# Side-chain changes in a minibinder against mouse CEACAM5

The surface this binder covers lies on the Ig-like V-type domain of the mouse cell adhesion molecule CEACAM5. It takes in the edge of a strand near the start of the target sequence and a neighboring sheet face, where nonpolar and acidic side chains lie among flanking loops.

Target sequence: GESVLLLVHNLPKNLQSLFWYKGVIAEEKSELIQHIIATSSSLPGPAHSGRETVYSNGSLLLQRVMQNDTGFYTLLTMSTDLKDEIAHVQLQ

Starting binder, 88 residues: GIKVEEVYLEKPLGSITFPASEKSAEIEVEYDGIISTITLESDELRSKIKGQKYNRFSFEVEKDGRIFNVFLRYDKKNDTFVVRVFRE

Here is the predicted structure of the unmutated complex.
């Protein structure tokens, strides 16, 4: 498969961290990757496949997309000022 | 080449922060001109975040013929629930 970039346009500036999930439910078993803003580091979650890269703007690169990768993905941002935000995006 | 899917973050319809010692809280949200009141029971919220690594969970609530995505975070330091309500 080809690579897909889930390109984030409006990432807030006041974030502690952000999380990408497979599916529409933001829960631990579906967590792909966490990105920690202060350290610019990423932590794989239980659903991580080794094909995910997250960028400082919150975008997620998924390499070698396979049929099992289709469906919804959820981005959750955690802010220091309690203005958490969410996005859902569908990968066809 | 690289296929691109565009992603835009959304702000919540409403939010509430309340002490976990409270038995319940209500949040009013408006969607398409309809005001819905969502009741948040602390025991139910605790059960939803139990076992979650970062004390957070999202779930759907159906109210007044609409589905809302409810994001729950438990702030252990302050013993408070932080709840954000989004449209589906």
């Amino acid at each position: 498969g080809e690579s897909v970039l889930l390109l984030v346009h409006n990432l807030p500036k006041n974030l502690q961290s952000l999380f990408w999930y497979k599916g529409v439910i933001a829960e631990e078993k579906s967590e792909l990757i966490q990105h920690i803003i202060a350290t610019s580091s990423s932590l794989p979650g239980p659903a991580h496949s080794g094909r995910e890269t997250v960028y400082s703007n919150g975008s997620l690169l998924l390499q070698r997309v396979m049929q099992n990768d289709t469906g919804f993905y959820t981005l959750l941002t955690m802010s220091t000022d309690l203005k958490d935000e969410i996005a859902h995006v569908q990968l066809q | 080449g690289i296929k691109v899917e565009e992603v835009y973050l959304e702000k919540p319809l409403g939010s509430i922060t309340f002490p976990a010692s409270e038995k319940s809280a209500e949040i009013e949200v408006e969607y398409d001109g309809i005001i819905s009141t969502i009741t948040l029971e602390s025991d139910e919220l605790r059960s939803k975040i139990k076992g979650q690594k970062y004390n957070r969970f999202s779930f759907e609530v159906e109210k007044d013929g609409r589905i809302f995505n409810v994001f729950l975070r438990y702030d252990k330091k302050n013993d408070t629930f932080v709840v954000r309500v989004f449209r589906e």

The binder's first strand pairs, backbone to backbone, with the target from S3 to H9. Its fifth, sixth and seventh strands cover the region around target A26, L76, M78 and L82 to I86. All structures and outcomes here are computed, and none has been confirmed by experiment. Each trial makes one change to the incumbent, the best binder so far, and is compared with it.

## Trial 1: F71->L

Binder F71, on the sixth strand, rests against target L76. With leucine here the design ranks far higher and becomes the incumbent. L71 keeps that contact and adds target D84, E85 and I86, while binder Y54 gains target M78. The smaller nonpolar side chain probably lets the two surfaces settle together more closely.

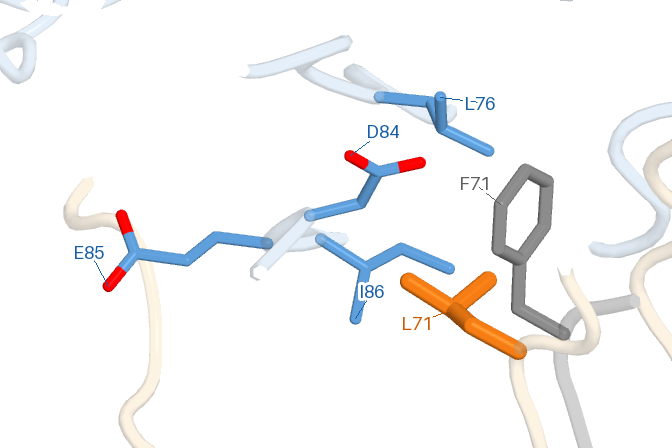
F71->L, with the old side chain in gray, the new one in orange, and target L76, D84, E85 and I86 in blue. Each close-up shows one of several predicted models, with close polar atoms joined by dashes; the description keeps to bonds found in a majority of the models.

## Trial 2: L71->K

Lysine replaces binder L71, which lies against target L76, D84, E85 and I86. The variant is predicted to bind far worse. K71 only grazes target A26 and I86, and binder Y54 loses its hold as well. Burying a charge here likely costs more than the nearby acidic residues can repay.

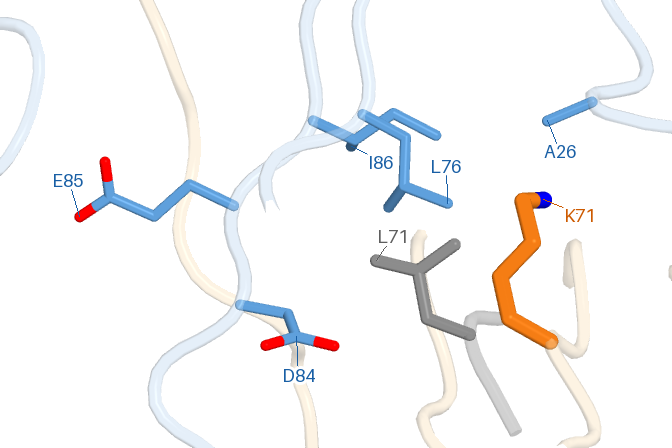
L71->K with target A26, L76, D84, E85 and I86.

## Trial 3: K3->R

Binder K3 pairs with the backbone of target S3 and L5 and touches target V4. Arginine leaves the rank about the same, so lysine stays. R3 keeps these contacts and adds a salt bridge to target E2, which may be too exposed to water to contribute much.

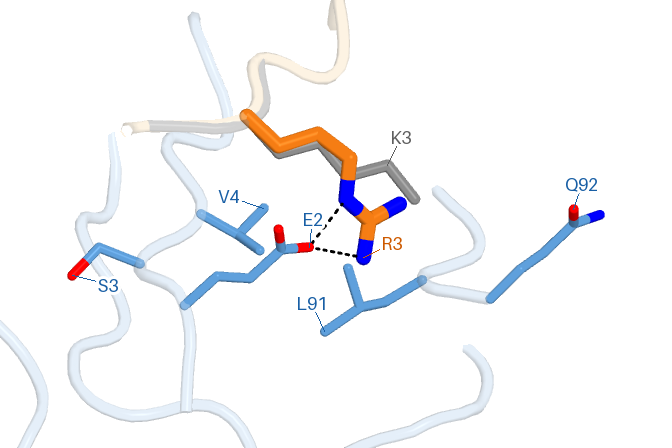
K3->R beside target E2, S3 and V4.

## Trial 4: F86->Q

On the seventh strand, binder F86 covers target E85 and I86. The change to glutamine is computed to be unfavorable. Q86 still touches I86 and hydrogen-bonds to its backbone, but leaves E85, which also loses its salt bridge with binder K11. The new bond apparently cannot replace the ring's broad packing surface.

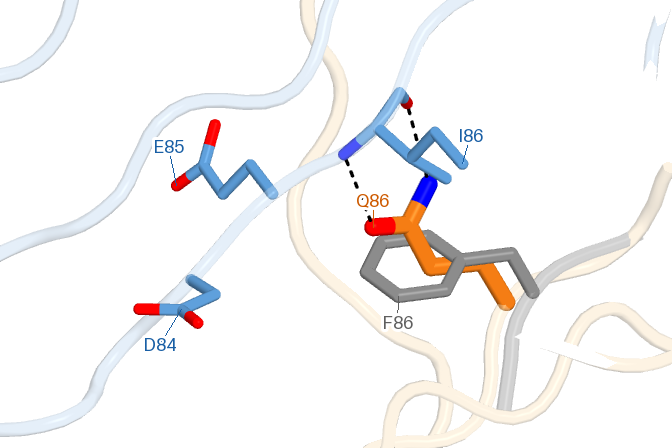
F86->Q with target D84, E85 and I86.

## Trial 5: L9->V

Binder loop residue L9 nestles among target L11, P12, L75, T77 and E85 to A87. Valine is predicted to be tolerated, though it is not carried forward. V9 touches target N10, P12 and E85 and pairs with the backbone of target H9, which may offset its shorter reach.

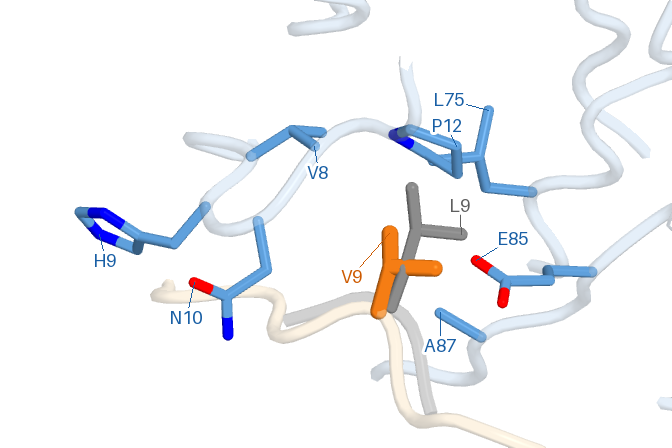
L9->V among target H9, N10, P12, L75 and E85.

## Trial 6: E5->K

This change reverses the charge of binder E5, which pairs with the backbone of target L5 and L7 and leans on target L6. The variant ranks about level with the incumbent. K5 preserves all of this and reaches target V89, suggesting that the backbone matters more here than the charge.

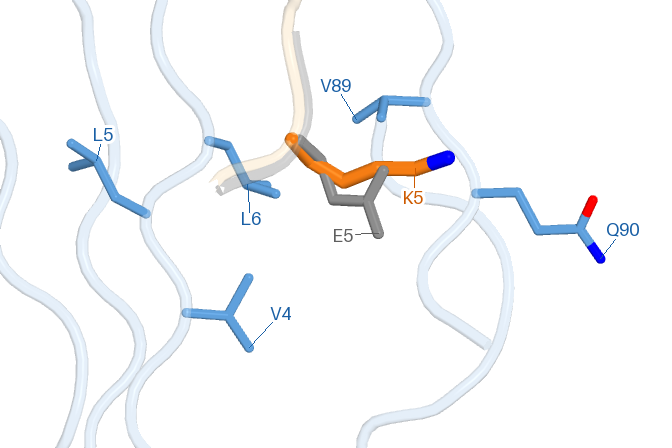
E5->K near target L5, L6 and V89.

## Trial 7: L71->R

Arginine takes the place of binder L71 against target L76, D84, E85 and I86. The change is predicted to be severely damaging. R71 retains only L76, and binder Y54 and R56 lose packing on target M78 and L76, respectively. As with lysine, a long, charged side chain seems ill suited to a site that accommodates compact, nonpolar leucine.

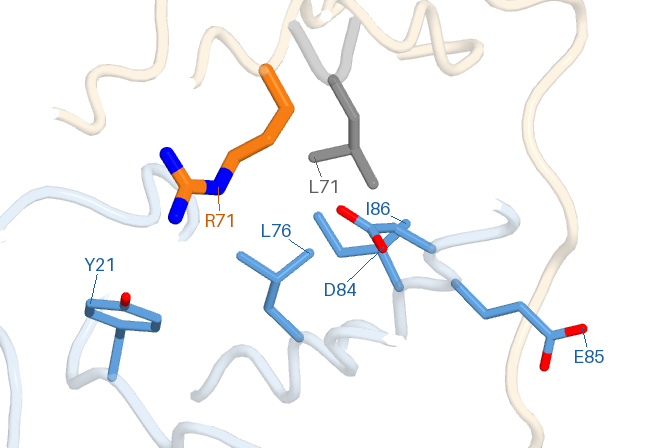
L71->R with target Y21, L76, D84, E85 and I86.

## Trial 8: R84->K

Binder R84, on the seventh strand, lies along target K83 and hydrogen-bonds to the backbone of target D84. Lysine ranks lower. K84 touches D84 and bonds instead to the backbone of target L82, while binder L71 loses target E85 and I86. Since the charge is unchanged, arginine's reach and hydrogen-bonding geometry probably matter.

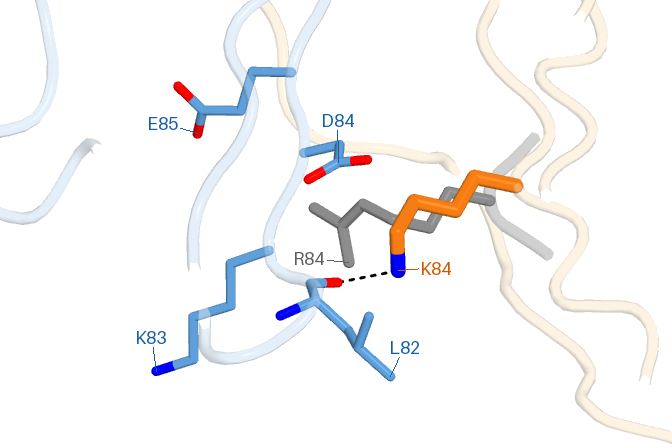
R84->K beside target L82, K83 and D84.

## Trial 9: R84->V

The same binder arginine, in contact with target K83 and D84, now becomes valine. This is expected to hurt. V84 hardly reaches D84, and binder L71 again loses target E85 and I86. Both replacements suggest that arginine's bond to the target backbone helps seat the neighboring strand.

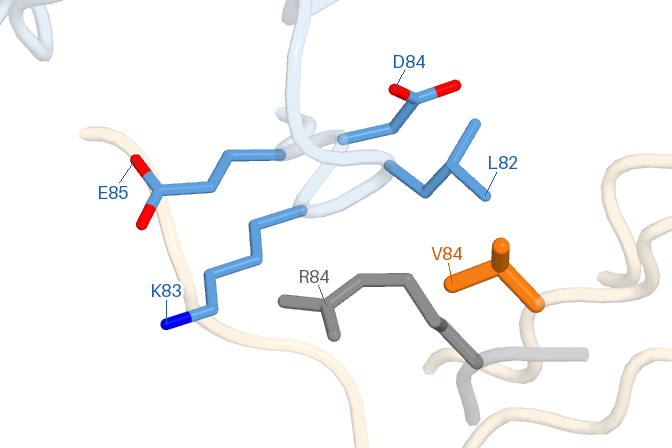
R84->V beside target L82, K83 and D84.

## Trial 10: E5->A

Alanine trims binder E5, whose side chain touches target L6 while its backbone pairs with target L5 and L7. Predicted binding is essentially unchanged. A5 gives up the L6 contact but keeps the pairing, further evidence that this position works mainly through its backbone.

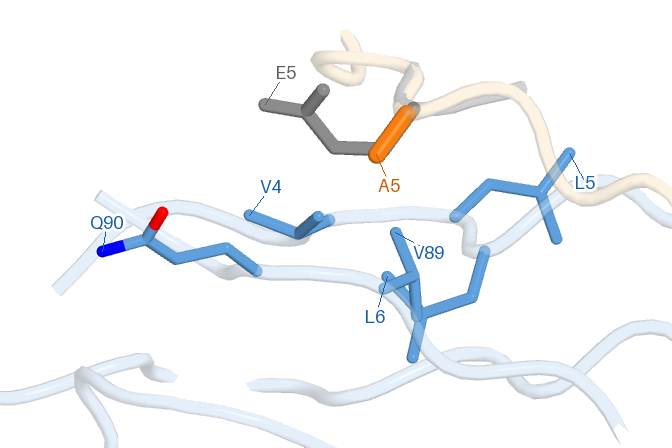
E5->A near target L5, L6 and V89.

## Trial 11: R73->Y

From the sixth strand, binder R73 touches target M78 and L82, bonds to the backbone of target S79 and forms a salt bridge with target D84. Tyrosine is computed to be neutral. Y73 keeps only L82, but binder K53 gains a salt bridge to target E31 and a hydrogen bond to target Q34. Such gains elsewhere may balance the local losses.

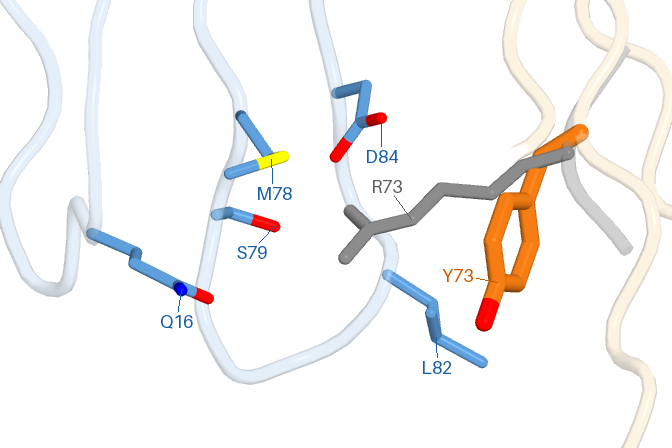
R73->Y with target M78, S79, L82 and D84.

## Trial 12: L9->Y

Tyrosine replaces binder L9, whose target neighbors include P12, L75, T77, E85 and A87. The rank barely moves. Y9 contacts target V8, P12, L75, E85 and A87, and binder E10 gains a hydrogen bond to target H88. Together with the valine result, this suggests a loop that adjusts to side chains of different sizes.

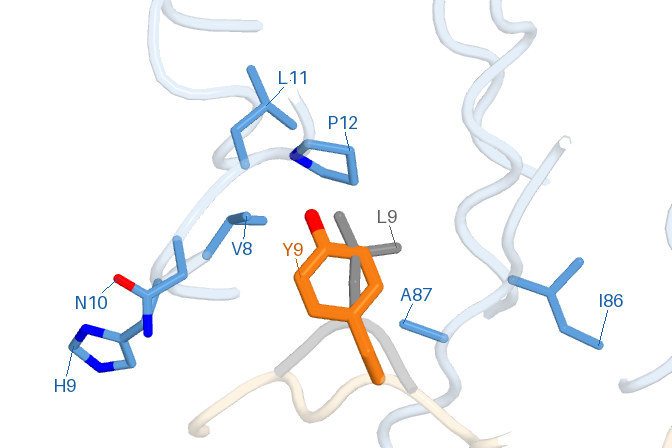
L9->Y among target V8, P12, I86 and A87.

## Trial 13: Y54->T

Binder Y54 extends from a loop to touch target F19 and M78 and hydrogen-bond to target Q34. Threonine is expected neither to help nor to hurt. T54 merely brushes target E28, but binder Q52 and K53 now hydrogen-bond with that residue, possibly compensating for the missing ring.

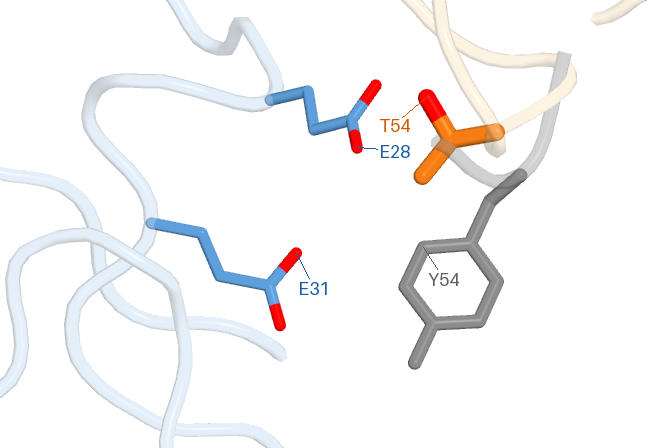
Y54->T near target E28 and E31, with the old binder laid onto the new pose.

## Trial 14: Y54->W

Tryptophan enlarges binder Y54 where it meets target F19, M78 and Q34. The design ranks alongside the incumbent, which still carries only F71->L. W54 keeps the packing on F19 and M78 without the hydrogen bond to Q34, so that bond appears dispensable.

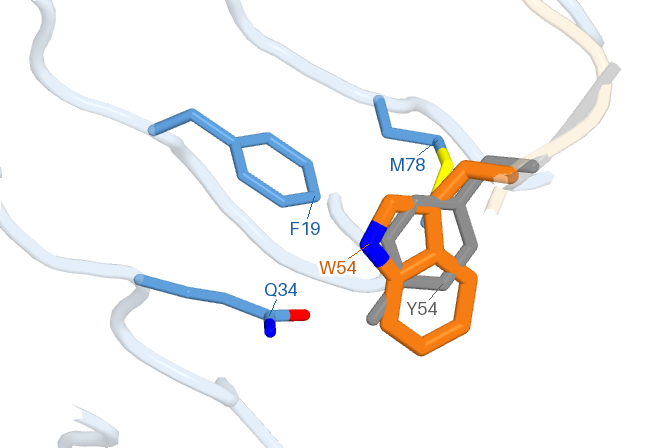
Y54->W with target F19, Q34 and M78.

## Trial 15: E60->L

Binder E60, on the fifth strand, has no consistent contact with the target. Leucine is predicted to be advantageous, and this variant becomes the incumbent. L60 meets target I25, while binder N69 gains a hydrogen bond to the backbone of target V24. A nonpolar side chain plausibly suits this nonpolar stretch of loop better than a carboxylate does, extending the interface.

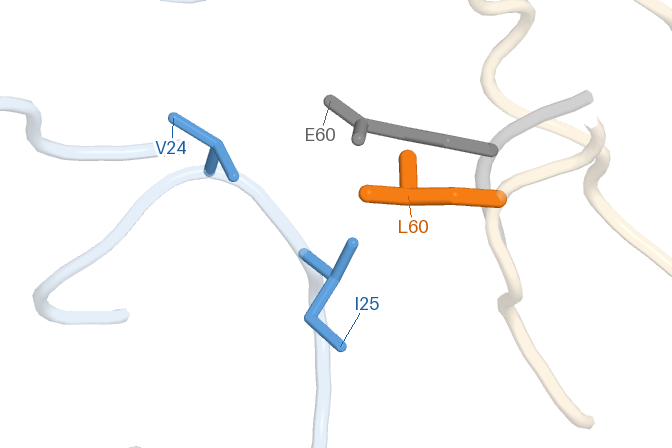
E60->L beside target V24 and I25.

## Trial 16: D75->I

On the sixth strand, binder D75 touches target L82. With isoleucine, the design is predicted to bind worse. I75 still touches L82, but binder L60 loses target I25 and binder R56 loses its hydrogen bond to target Y21. The local contact does not explain the result, though the losses elsewhere hint at a shift in how the binder sits.

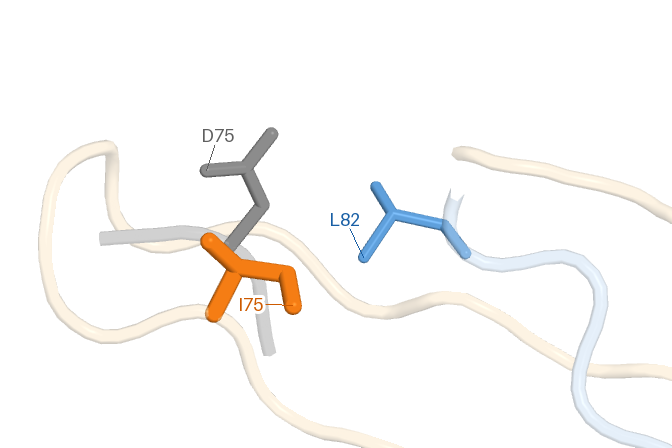
D75->I next to target L82.

## Trial 17: R56->I

Binder R56, on the fifth strand, lies against target F19 and L76 and hydrogen-bonds to target Y21. Isoleucine is computed to be favorable and joins the incumbent. I56 contacts target L76 and D84, as binder L71 does, and binder Q52 and K53 gain hydrogen bonds with target E28. Compact nonpolar packing around L76 is again the likely benefit.

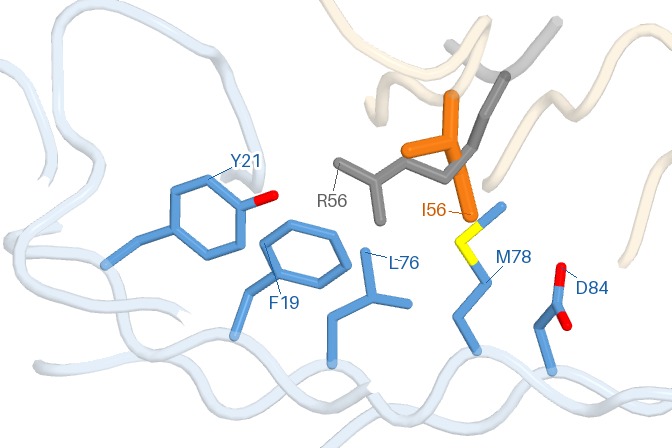
R56->I with target F19, Y21, L76, M78 and D84.

## Trial 18: D75->F

In this incumbent, binder D75 only skims target L82. Phenylalanine ranks about the same and is not kept. F75 rests on L82, but binder R73 and V82 lose their contacts with it, so the ring may simply substitute for existing packing. The incumbent has changed since the isoleucine trial, which prevents a clean comparison of the two replacements.

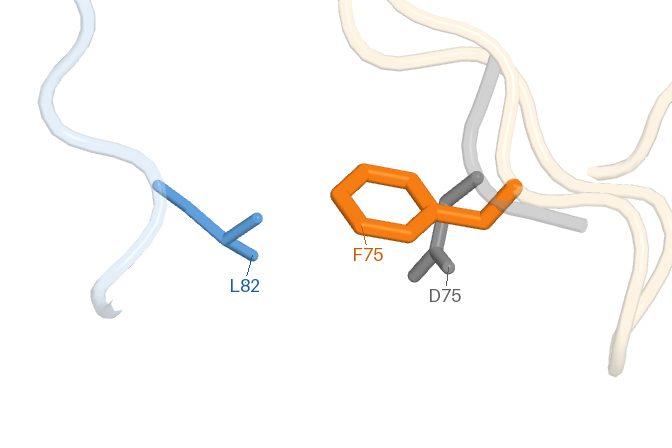
D75->F next to target L82.

## Trial 19: E6->L

Binder E6, on the first strand, touches and hydrogen-bonds to target H9. The change to leucine is predicted to be tolerated, with no clear gain. The new side chain lies against target L7 instead, apparently exchanging a polar contact for a nonpolar one of similar worth.

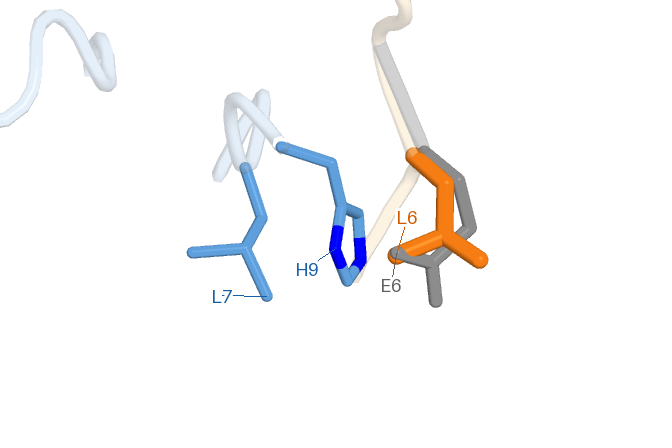
E6->L with target L7 and H9.

## The design with F71->L, E60->L and R56->I

The best design of the series carries these three changes. It ranks far higher than the starting binder, and its interface is predicted with confidence.

Final sequence: GIKVEEVYLEKPLGSITFPASEKSAEIEVEYDGIISTITLESDELRSKIKGQKYNIFSFLVEKDGRIFNVLLRYDKKNDTFVVRVFRE

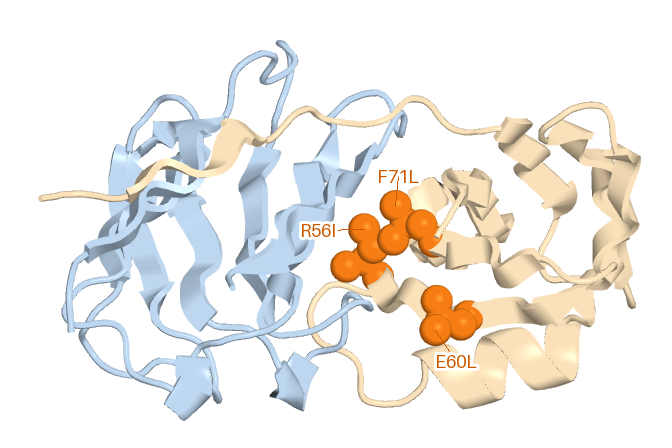
The final complex, with the target in pale blue, the binder in pale orange, and the side chains from F71->L, E60->L and R56->I as orange spheres.

## What this target wants from a binder

The predictions favor a paired strand along the target's edge, combined with compact nonpolar packing on the adjacent face. Binder K3, E5 and V7 supply the backbone pairing. The side chains tried at binder positions 3, 5 and 6 make little difference, while V7, which reaches target W20 and V89, is untested.

On the face, binder position 71 has the largest effect. Leucine against target L76 and D84 is strongly preferred to phenylalanine, lysine or arginine. Isoleucine at binder position 56 adds to the same patch, and leucine at position 60 extends the interface to target I25. On the binder's seventh strand, the predictions favor keeping R84, which bonds to the backbone of target D84, and the ring of F86 over target E85 and I86. Binder positions 9, 54 and 73 make many contacts yet accept the replacements tried, so contacts alone are a poor guide to importance.

The predictions argue most strongly against a long, positive side chain at binder position 71, despite the target's nearby acids. They also disfavor shortening binder R84, replacing F86 with polar glutamine, and placing isoleucine at position 75. Added nonpolar surface is expected to help only where it fits, which in this series means beside target L76 and I25.